# Side-chain chemistry at the interface of a minibinder and a PIN-domain protein

A protein surface that mixes hydrocarbon with charge poses a problem for a binder, which must cover the nonpolar groups without leaving the polar ones cut off from both water and a partner. The site examined here, on a putative nucleic acid-binding PIN-domain protein from Chamaesiphon, was such a surface: largely helical, with leucines set among acidic, basic and amide side chains. The binder was a 68-residue miniprotein. Every structure and effect described was predicted by computation, and none came from a binding measurement.

Target sequence: MSIWILDTDHLSLLHRENSQLIERLSLHQQDRVVITIVTAEEQLRGRLSVISKASDPKSKTSLSLAYQNLRLTIESLQEFEQIDFDLEAESIYHQLRQQKIRIGTQDLRIASIALANQATLLTRNYRDFSQVPNLIIDDWTRADR

Starting binder sequence: MTAKFLILLFKMAANDMAEEKGLDELSPEVQALYEEFKRKAEKIKDIRKVAKLYKEFEKRLKEIMKRE

The two are predicted to dock like this:
């Protein structure tokens, strides 16, 4: 049984290239296709940012749609198994931080979770994540894969 | 992945498109499309068939939003 971690960009890209990613997801029903708690945090932060923008009295952004999308996001995240940033992931994270790996701390935390679980990380960001030793990366948003 | 996830995703995609156009809510035509998708998706047990239905309905959604 393989473990596939959807990076934040894969969840975000569902709104753009939904059919290919959705089809790939449907073909892996016997595998564990999961997200990380770090990706959940990033998704929620994005919705909170829109609510903050909509709260400006000069904004034309709909506050009611922003809150509706927050609720929908909370519900949708619960449709995935979410893997925690546990002590093993934290240990790996600190080891990787001592190396000169030029990726953001949130991405490094996601990579650490993937390594701790011997999982394949599904991401469009090959350039950044390829810097992480021993990390297995793939991209399900590409039609030819 | 579940049919429920795809139903939620469709609604979020519609809301995002409406917000981009400066709307406060979905048009009656878009809301009707969402309800039709939800109704059909809830009755299908094979997630691969739901995924294909999603693709069909996403195309229809984009066509409606292009006209609006």
């Amino acid at each position: 049984m393989s473990i596939w971690i959807l990076d934040t960009d894969h969840l975000s890209l569902l709104h753009r290239e939904n059919s290919q990613l959705i089809e790939r997801l449907s073909l892996h029903q016997q595998d564990r296709v999961v997200i990380t708690i770090v990706t959940a945090e990033e998704q929620l932060r994005g919705r909170l940012s829109v609510i903050s923008k909509a709260s400006d009295p000069k904004s034309k952004t709909s506050l009611s749609l922003a809150y509706q999308n927050l609720r929908l996001t909370i519900e949708s995240l619960q449709e995935f198994e979410q893997i925690d940033f546990d002590l093993e992931a934290e240990s790996i994270y600190h080891q990787l931080r001592q190396q000169k790996i030029r990726i953001g701390t949130q991405d490094l935390r996601i990579a650490s979770i993937a390594l701790a679980n011997q999982a394949t990380l599904l991401t469009r960001n090959y350039r950044d994540f390829s810097q992480v030793p021993n990390l297995i990366i793939d991209d399900w948003t590409r039609a030819d894969r | 992945m579940t049919a429920k996830f795809l139903i939620l995703l469709f609604k979020m995609a519609a809301n995002d498109m409406a917000e981009e156009k400066g709307l406060d809510e979905l048009s009656p035509e878009v809301q009707a499309l969402y309800e039709e998708f939800k109704r059909k998706a809830e009755k299908i047990k094979d997630i691969r068939k739901v995924a294909k239905l999603y693709k069909e309905f996403e195309k229809r959604l984009k066509e409606i939003m292009k006209r609006e």

In the starting model, the binder's first helix ran from target E79 past L72 and N69 to T61, while its third helix lay near target I22 and S26. Each mutant was made from, and compared with, the best design so far.

## The first helix and the loop beyond it

The first mutant changed L to V at position 8, and the predicted effect was negative. Leucine, in the binder's first helix, had lain against target E75 and S76. Valine kept S76 and met L72 but lost E75, suggesting that it was too short to cover the same surface. The starting design was retained.

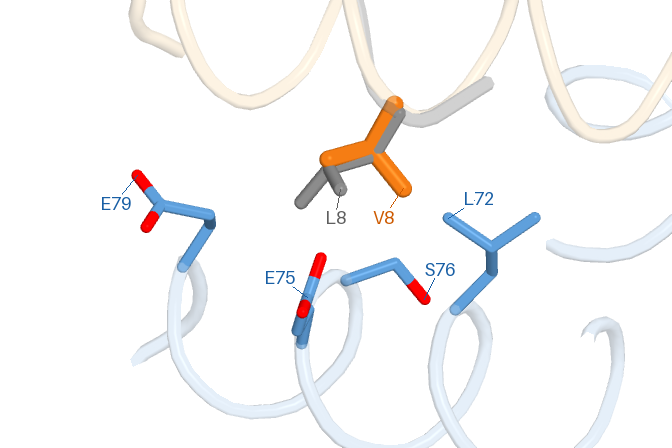
L to V at position 8 beside target L72, E75, S76 and E79, with the old side chain gray, the new one orange and target residues blue. These views use one predicted model apiece and draw its polar contacts as dashes; a bond that most other predictions lack is treated as absent in the text.

Combining L to K at position 8 with D to K at position 24 had a strongly negative predicted effect. Binder K8 formed a salt bridge with target E79, but binder K4 lost its own, so the new charge may simply have displaced an existing partner. In the loop, K24 made a backbone hydrogen bond to target S62, which aspartate had only grazed. The cost could not be divided between the changes.

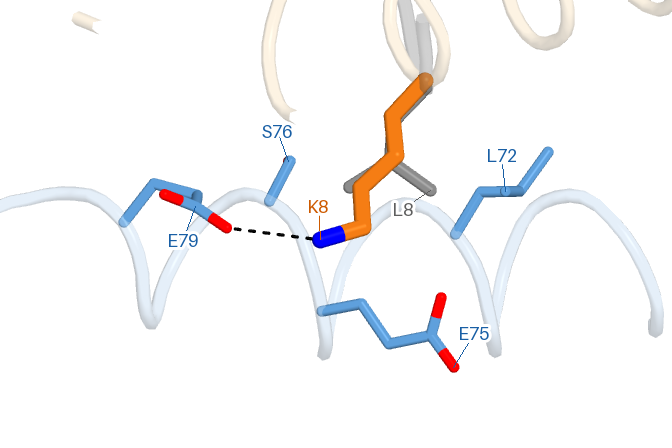
L to K at position 8, with target L72, E75, S76 and E79.

For D to M at position 24 together with A to E at position 51, the predicted effect was negative. Binder M24 rested on target S62 and hydrogen-bonded to it through the backbone, and E51, in the third helix, pressed against target I22. However, binder M1, I47 and Y54 lost contact with target S26, Q29 and I22, respectively. A carboxylate beside nonpolar I22 may have unsettled this region, although neither change was tested alone.

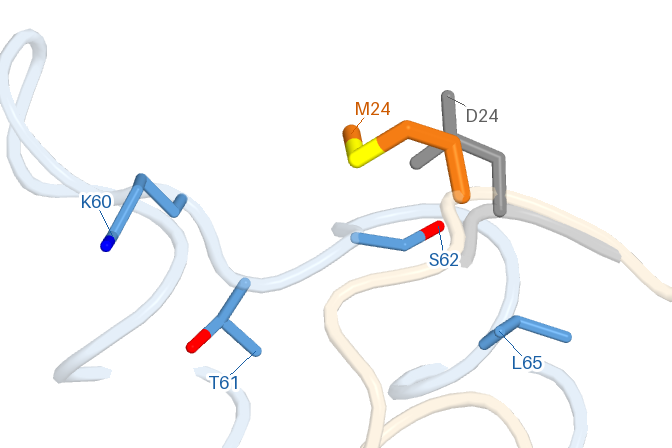
D to M at position 24, with target K60, T61, S62 and L65.

The next mutant carried M to W at position 12 and E to K at position 58; its predicted effect was strongly negative. The complex could no longer be modelled with confidence. Methionine had fitted against target L72 and T73, whereas E58 had scarcely reached target S19. A large, rigid indole in the middle of the interface was the likelier cause, but this pair alone could not establish that.

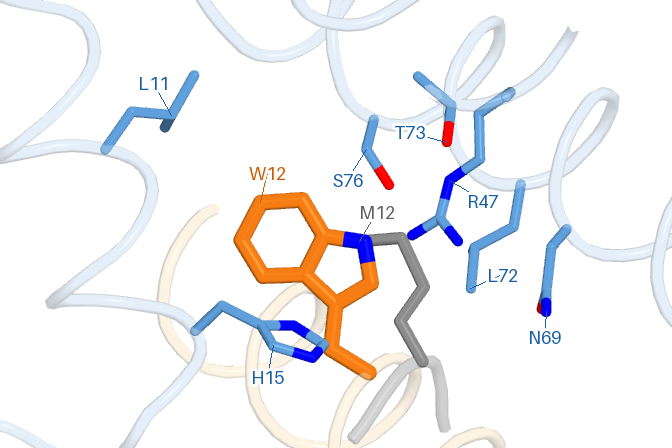
M to W at position 12, with target L11, H15, R47, N69, L72, T73 and S76.

A strongly negative predicted effect followed the change of N to D at position 15. Asparagine had lain against target L65 and hydrogen-bonded to Q68 and N69, while the mutant yielded no reliable binding arrangement. Aspartate has nearly the same shape, which pointed to its charge or its inability to donate a hydrogen bond.

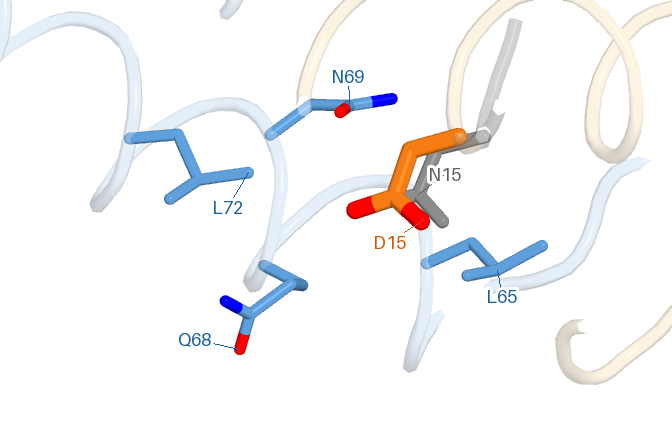
N to D at position 15, with target L65, Q68, N69 and L72.

When L to I at position 8 was paired with N to I at position 15, the predicted effect was neutral. Binder I8 kept target E75 and S76 and added L72. I15 gave up the hydrogen bonds but lay against target L65, Q68 and N69, and binder K55 gained a salt bridge with target E23. Nonpolar contact may have compensated for the lost bonds, though the two changes could also have offset each other.

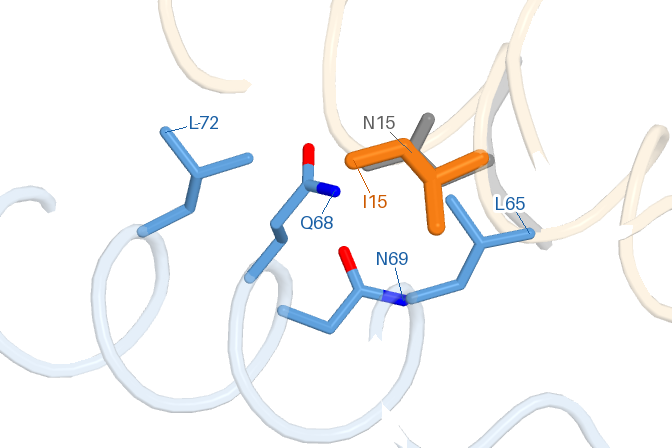
N to I at position 15, with target L65, Q68, N69 and L72.

## The binder's loops

Changing K to R at position 45 was neutral in its predicted effect. Neither side chain made lasting contact with the target from this loop, and the charge was conserved.

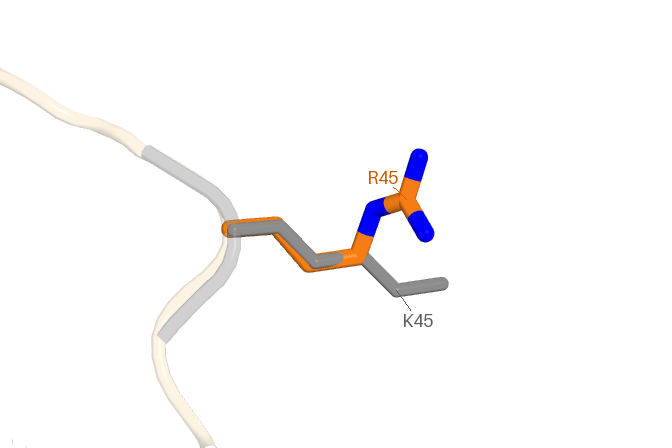
K to R at position 45, with no target residue near enough to be drawn.

With L to P at position 23, the predicted effect was negative. Leucine had only brushed target S62 and L65, and proline brushed L65 alone. The contacts did not explain the result, particularly as binder L9 and K55 gained partners in target I22 and E23. Proline may have constrained the loop unfavorably. The starting sequence remained the best design so far.

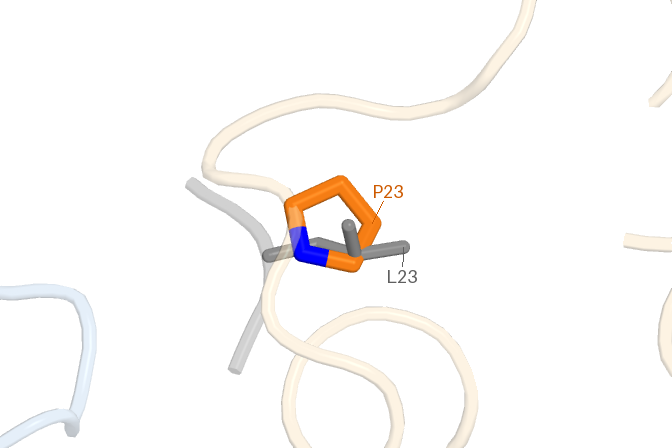
L to P at position 23, with no target residue near enough to be drawn.

## The faces of the first and third helices

The mutant combining K to R at position 4 with M to I at position 12 had a positive predicted effect. Lysine had paired with target E79, whereas arginine, with its broad guanidinium group, bridged both E75 and E79. Binder I12 kept target L72 and exchanged T73 for H15, offering a compact nonpolar surface in place of a flexible one. Either change could have been responsible, and both were carried forward.

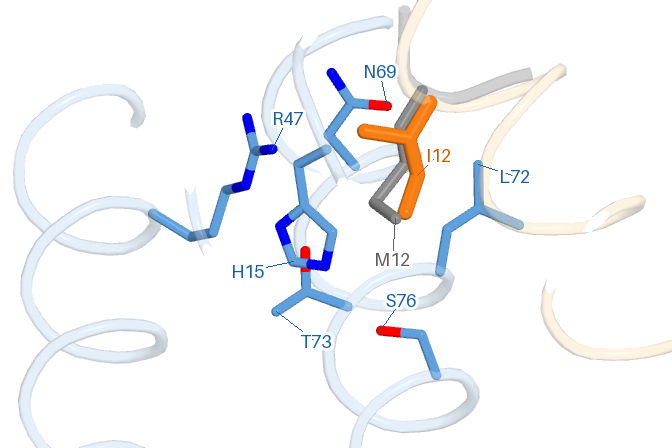
M to I at position 12, with target H15, R47, N69, L72, T73 and S76.

The predicted effect of L to A at position 6 with K to V at position 11 was negative. Binder L6 had rested on target I22, which alanine could hardly reach, while V11 preserved the lysine's contact with target L72. Lost nonpolar coverage was a plausible cause, but valine's weaker preference for helices may also have contributed.

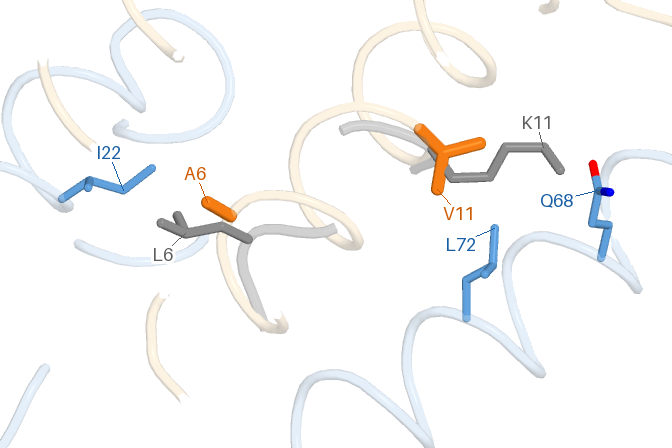
K to V at position 11 and L to A at position 6, with target I22, Q68 and L72.

For T to F at position 2, the predicted effect was positive. Threonine, at the start of the first helix, had hydrogen-bonded to target E79; phenylalanine instead settled against target L14 and I22. Binder M1 withdrew from target I22 and L25, while I47 gained L25 and S26, and I12 gained N69. Covering nonpolar side chains with a ring was apparently worth more than the hydrogen bond. This mutant became the best design so far.

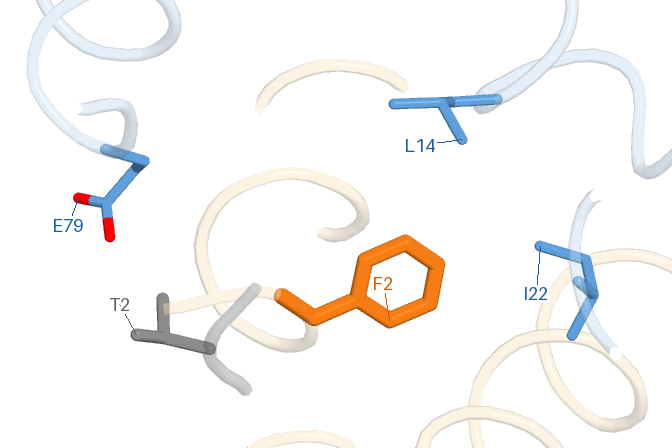
T to F at position 2, with target L14, I22 and E79.

On its own, E to K at position 58 gave a neutral predicted effect and was not kept. Glutamate, in the third helix, had just reached target H15. Lysine hydrogen-bonded to the H15 backbone and formed a salt bridge with target E17, interactions that perhaps only repaid the cost of displacing water. This tolerance strengthened the suspicion that tryptophan had caused the earlier loss, although the background now differed.

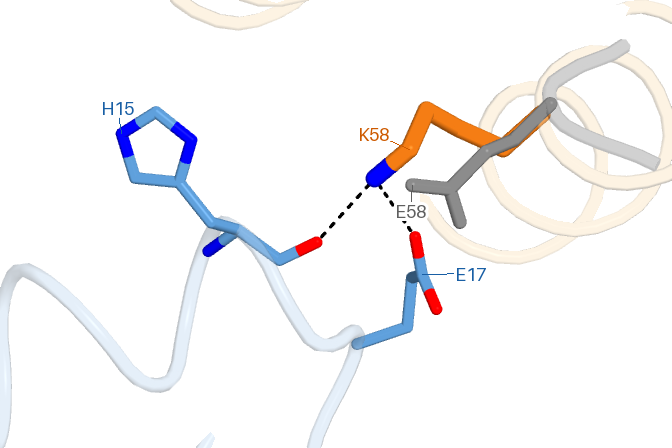
E to K at position 58, with target H15 and E17.

N to D at position 15 was tested again in this newer background, with a negative predicted effect. Aspartate still lay against target L65 and N69 and bonded to Q68, but its hydrogen bond to N69 disappeared, as did binder I12's contact with that residue. Because isoleucine had been tolerated in a paired mutant without either bond, a partly buried negative charge seemed the better explanation.

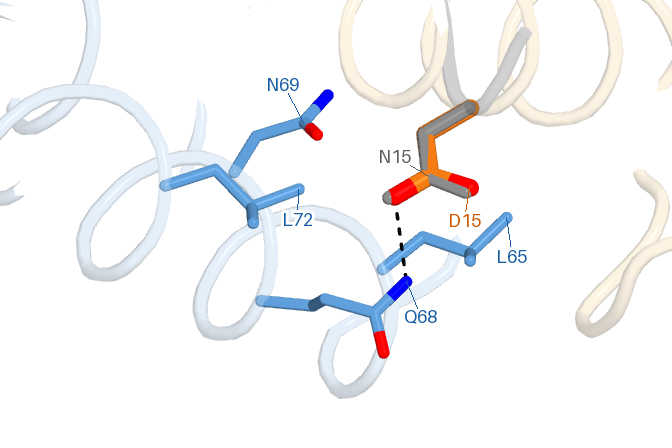
N to D at position 15 in the newer background, with target L65, Q68, N69 and L72.

The change of F to Y at position 5 had a neutral predicted effect. Both rings sat among target L11, L14, S76, E79 and F80. The added hydroxyl found no new partner, suggesting that the ring itself did the work. Phenylalanine was retained.

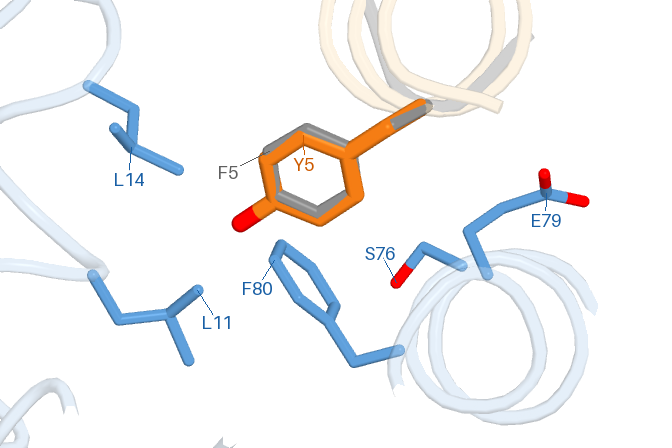
F to Y at position 5, with target L11, L14, S76, E79 and F80.

## Around target L65 and back along the first helix

E to Q at position 25 left the prediction essentially unchanged. Both loop residues lay at the fringe of target L65, where charge evidently mattered little. Binder I47 gained contact with target I22 without any clear benefit.

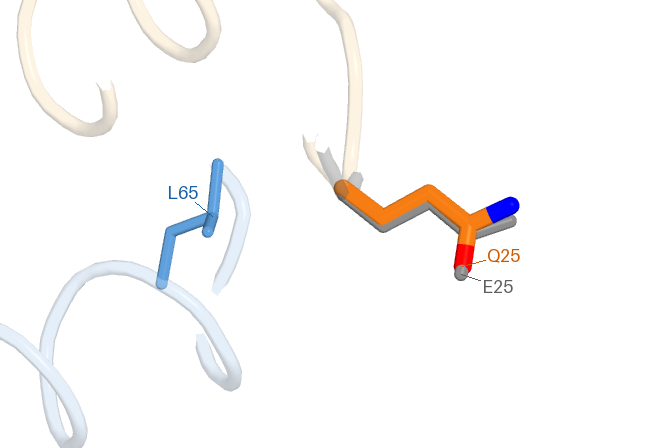
E to Q at position 25, with target L65.

A positive predicted effect accompanied E to M at position 19. Glutamate, toward the end of the first helix, had touched and hydrogen-bonded to target T61. Methionine kept the contact and extended it to V50, L65 and A66, while binder I12 gained a backbone hydrogen bond to target N69. A flexible, uncharged side chain probably suited this largely nonpolar recess better than a carboxylate did. The change was carried forward.

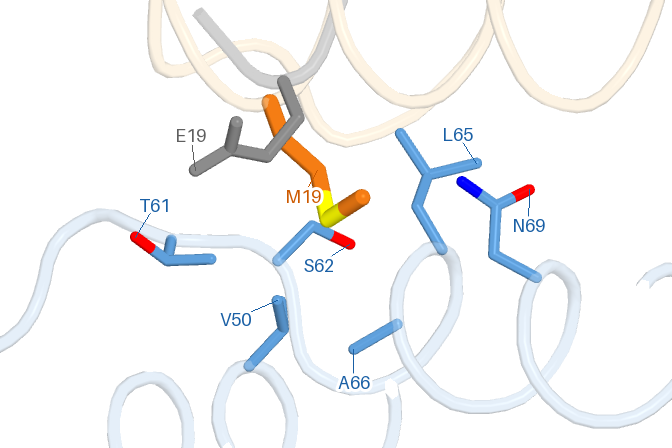
E to M at position 19, with target V50, T61, S62, L65, A66 and N69.

Together, L to Y at position 23 and Y to F at position 54 were neutral in predicted effect. Binder Y23 skirted target S62 and L65 as leucine had, and F54 preserved the third helix's contact with target H15. With the contacts unaltered, neither hydroxyl appeared important.

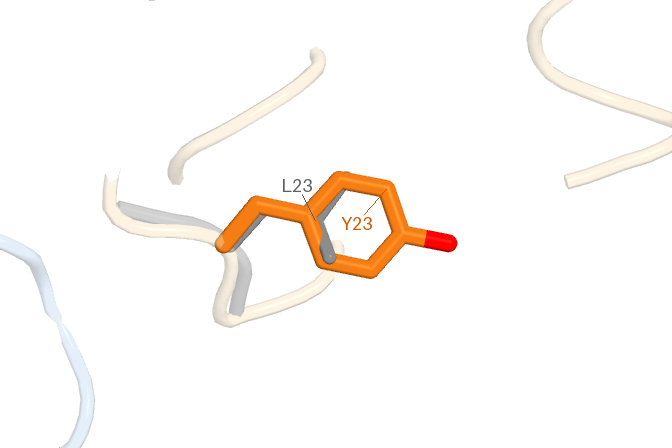
L to Y at position 23, with no target residue near enough to be drawn.

For D to E at position 16, the predicted effect was negligible. The longer acid maintained the salt bridge with target R47 but lost the hydrogen bond to N69, which suggested that the charge pair mattered more than the exact geometry. Aspartate stayed.

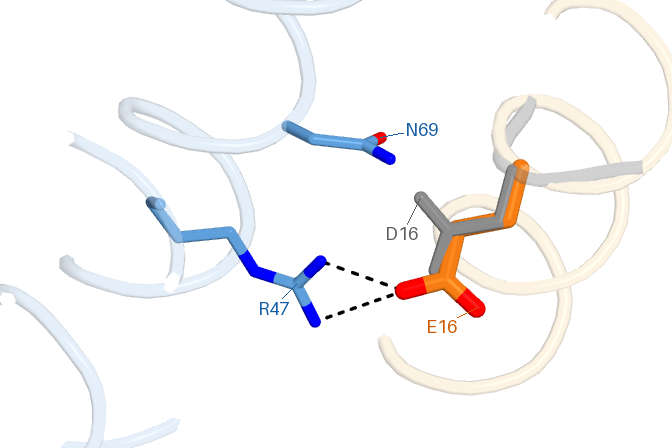
D to E at position 16, with target R47 and N69.

Changing L to M at position 9 had a neutral predicted effect and was not adopted. Both side chains lay against target H15, which seemed to accept either medium-sized nonpolar residue.

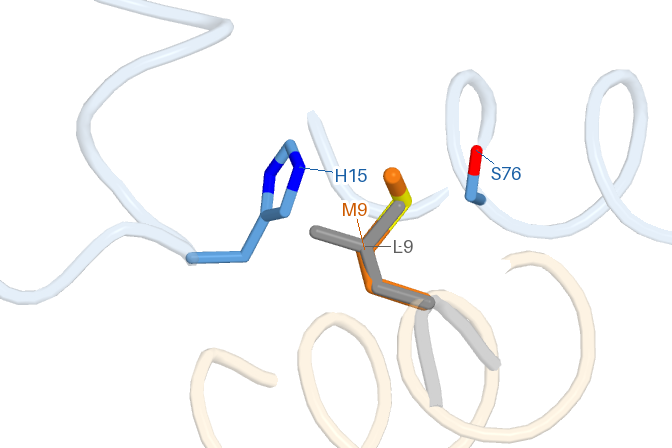
L to M at position 9, with target H15 and S76.

## The interface as a whole

The best design overall carried T to F at position 2, K to R at position 4, M to I at position 12 and E to M at position 19. It was predicted to be far better than the start, and its interface was modelled with confidence.

Final binder sequence: MFARFLILLFKIAANDMAMEKGLDELSPEVQALYEEFKRKAEKIKDIRKVAKLYKEFEKRLKEIMKRE

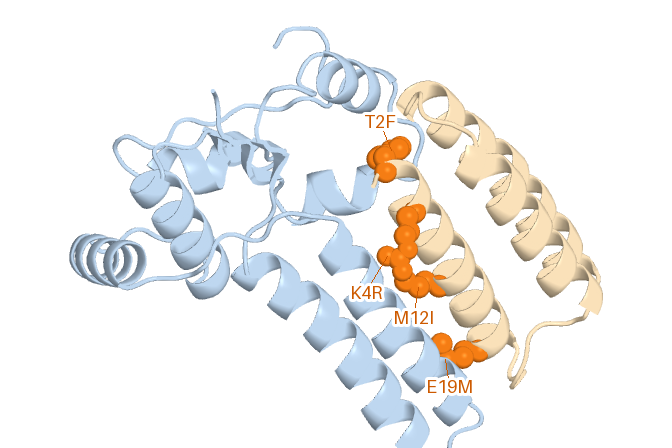
The whole final complex, with the target pale blue, the binder pale orange and side chains that differ from the start shown as orange spheres.

The predictions favored a first helix with nonpolar anchors at both ends: phenylalanine at position 2 against target L14 and I22, an aromatic ring at position 5 beside target L11 and F80, and methionine at position 19 among target V50, L65 and A66. Between them, leucine or isoleucine suited position 8, and leucine or methionine suited position 9. Isoleucine at position 12, on target N69 and L72, was favored jointly with arginine at position 4, which bridged target E75 and E79. Position 15 called for an uncharged residue, and position 16 accepted either acid opposite target R47. The third helix supported this arrangement, with binder I47 on target I22, L25 and S26, and binder R48 and K55 paired with target E23 and E17.

The predictions disfavored aspartate at position 15, valine at position 8 and proline at position 23. Paired changes gave less certain warnings against lysine at position 8, tryptophan at position 12, glutamate at position 51, replacing D24 and shortening positions 6 and 11. Extra polar contacts at the rim brought no predicted gain, whereas the clearest single improvements came from trading a hydrogen bond for fuller coverage of the target's nonpolar side chains.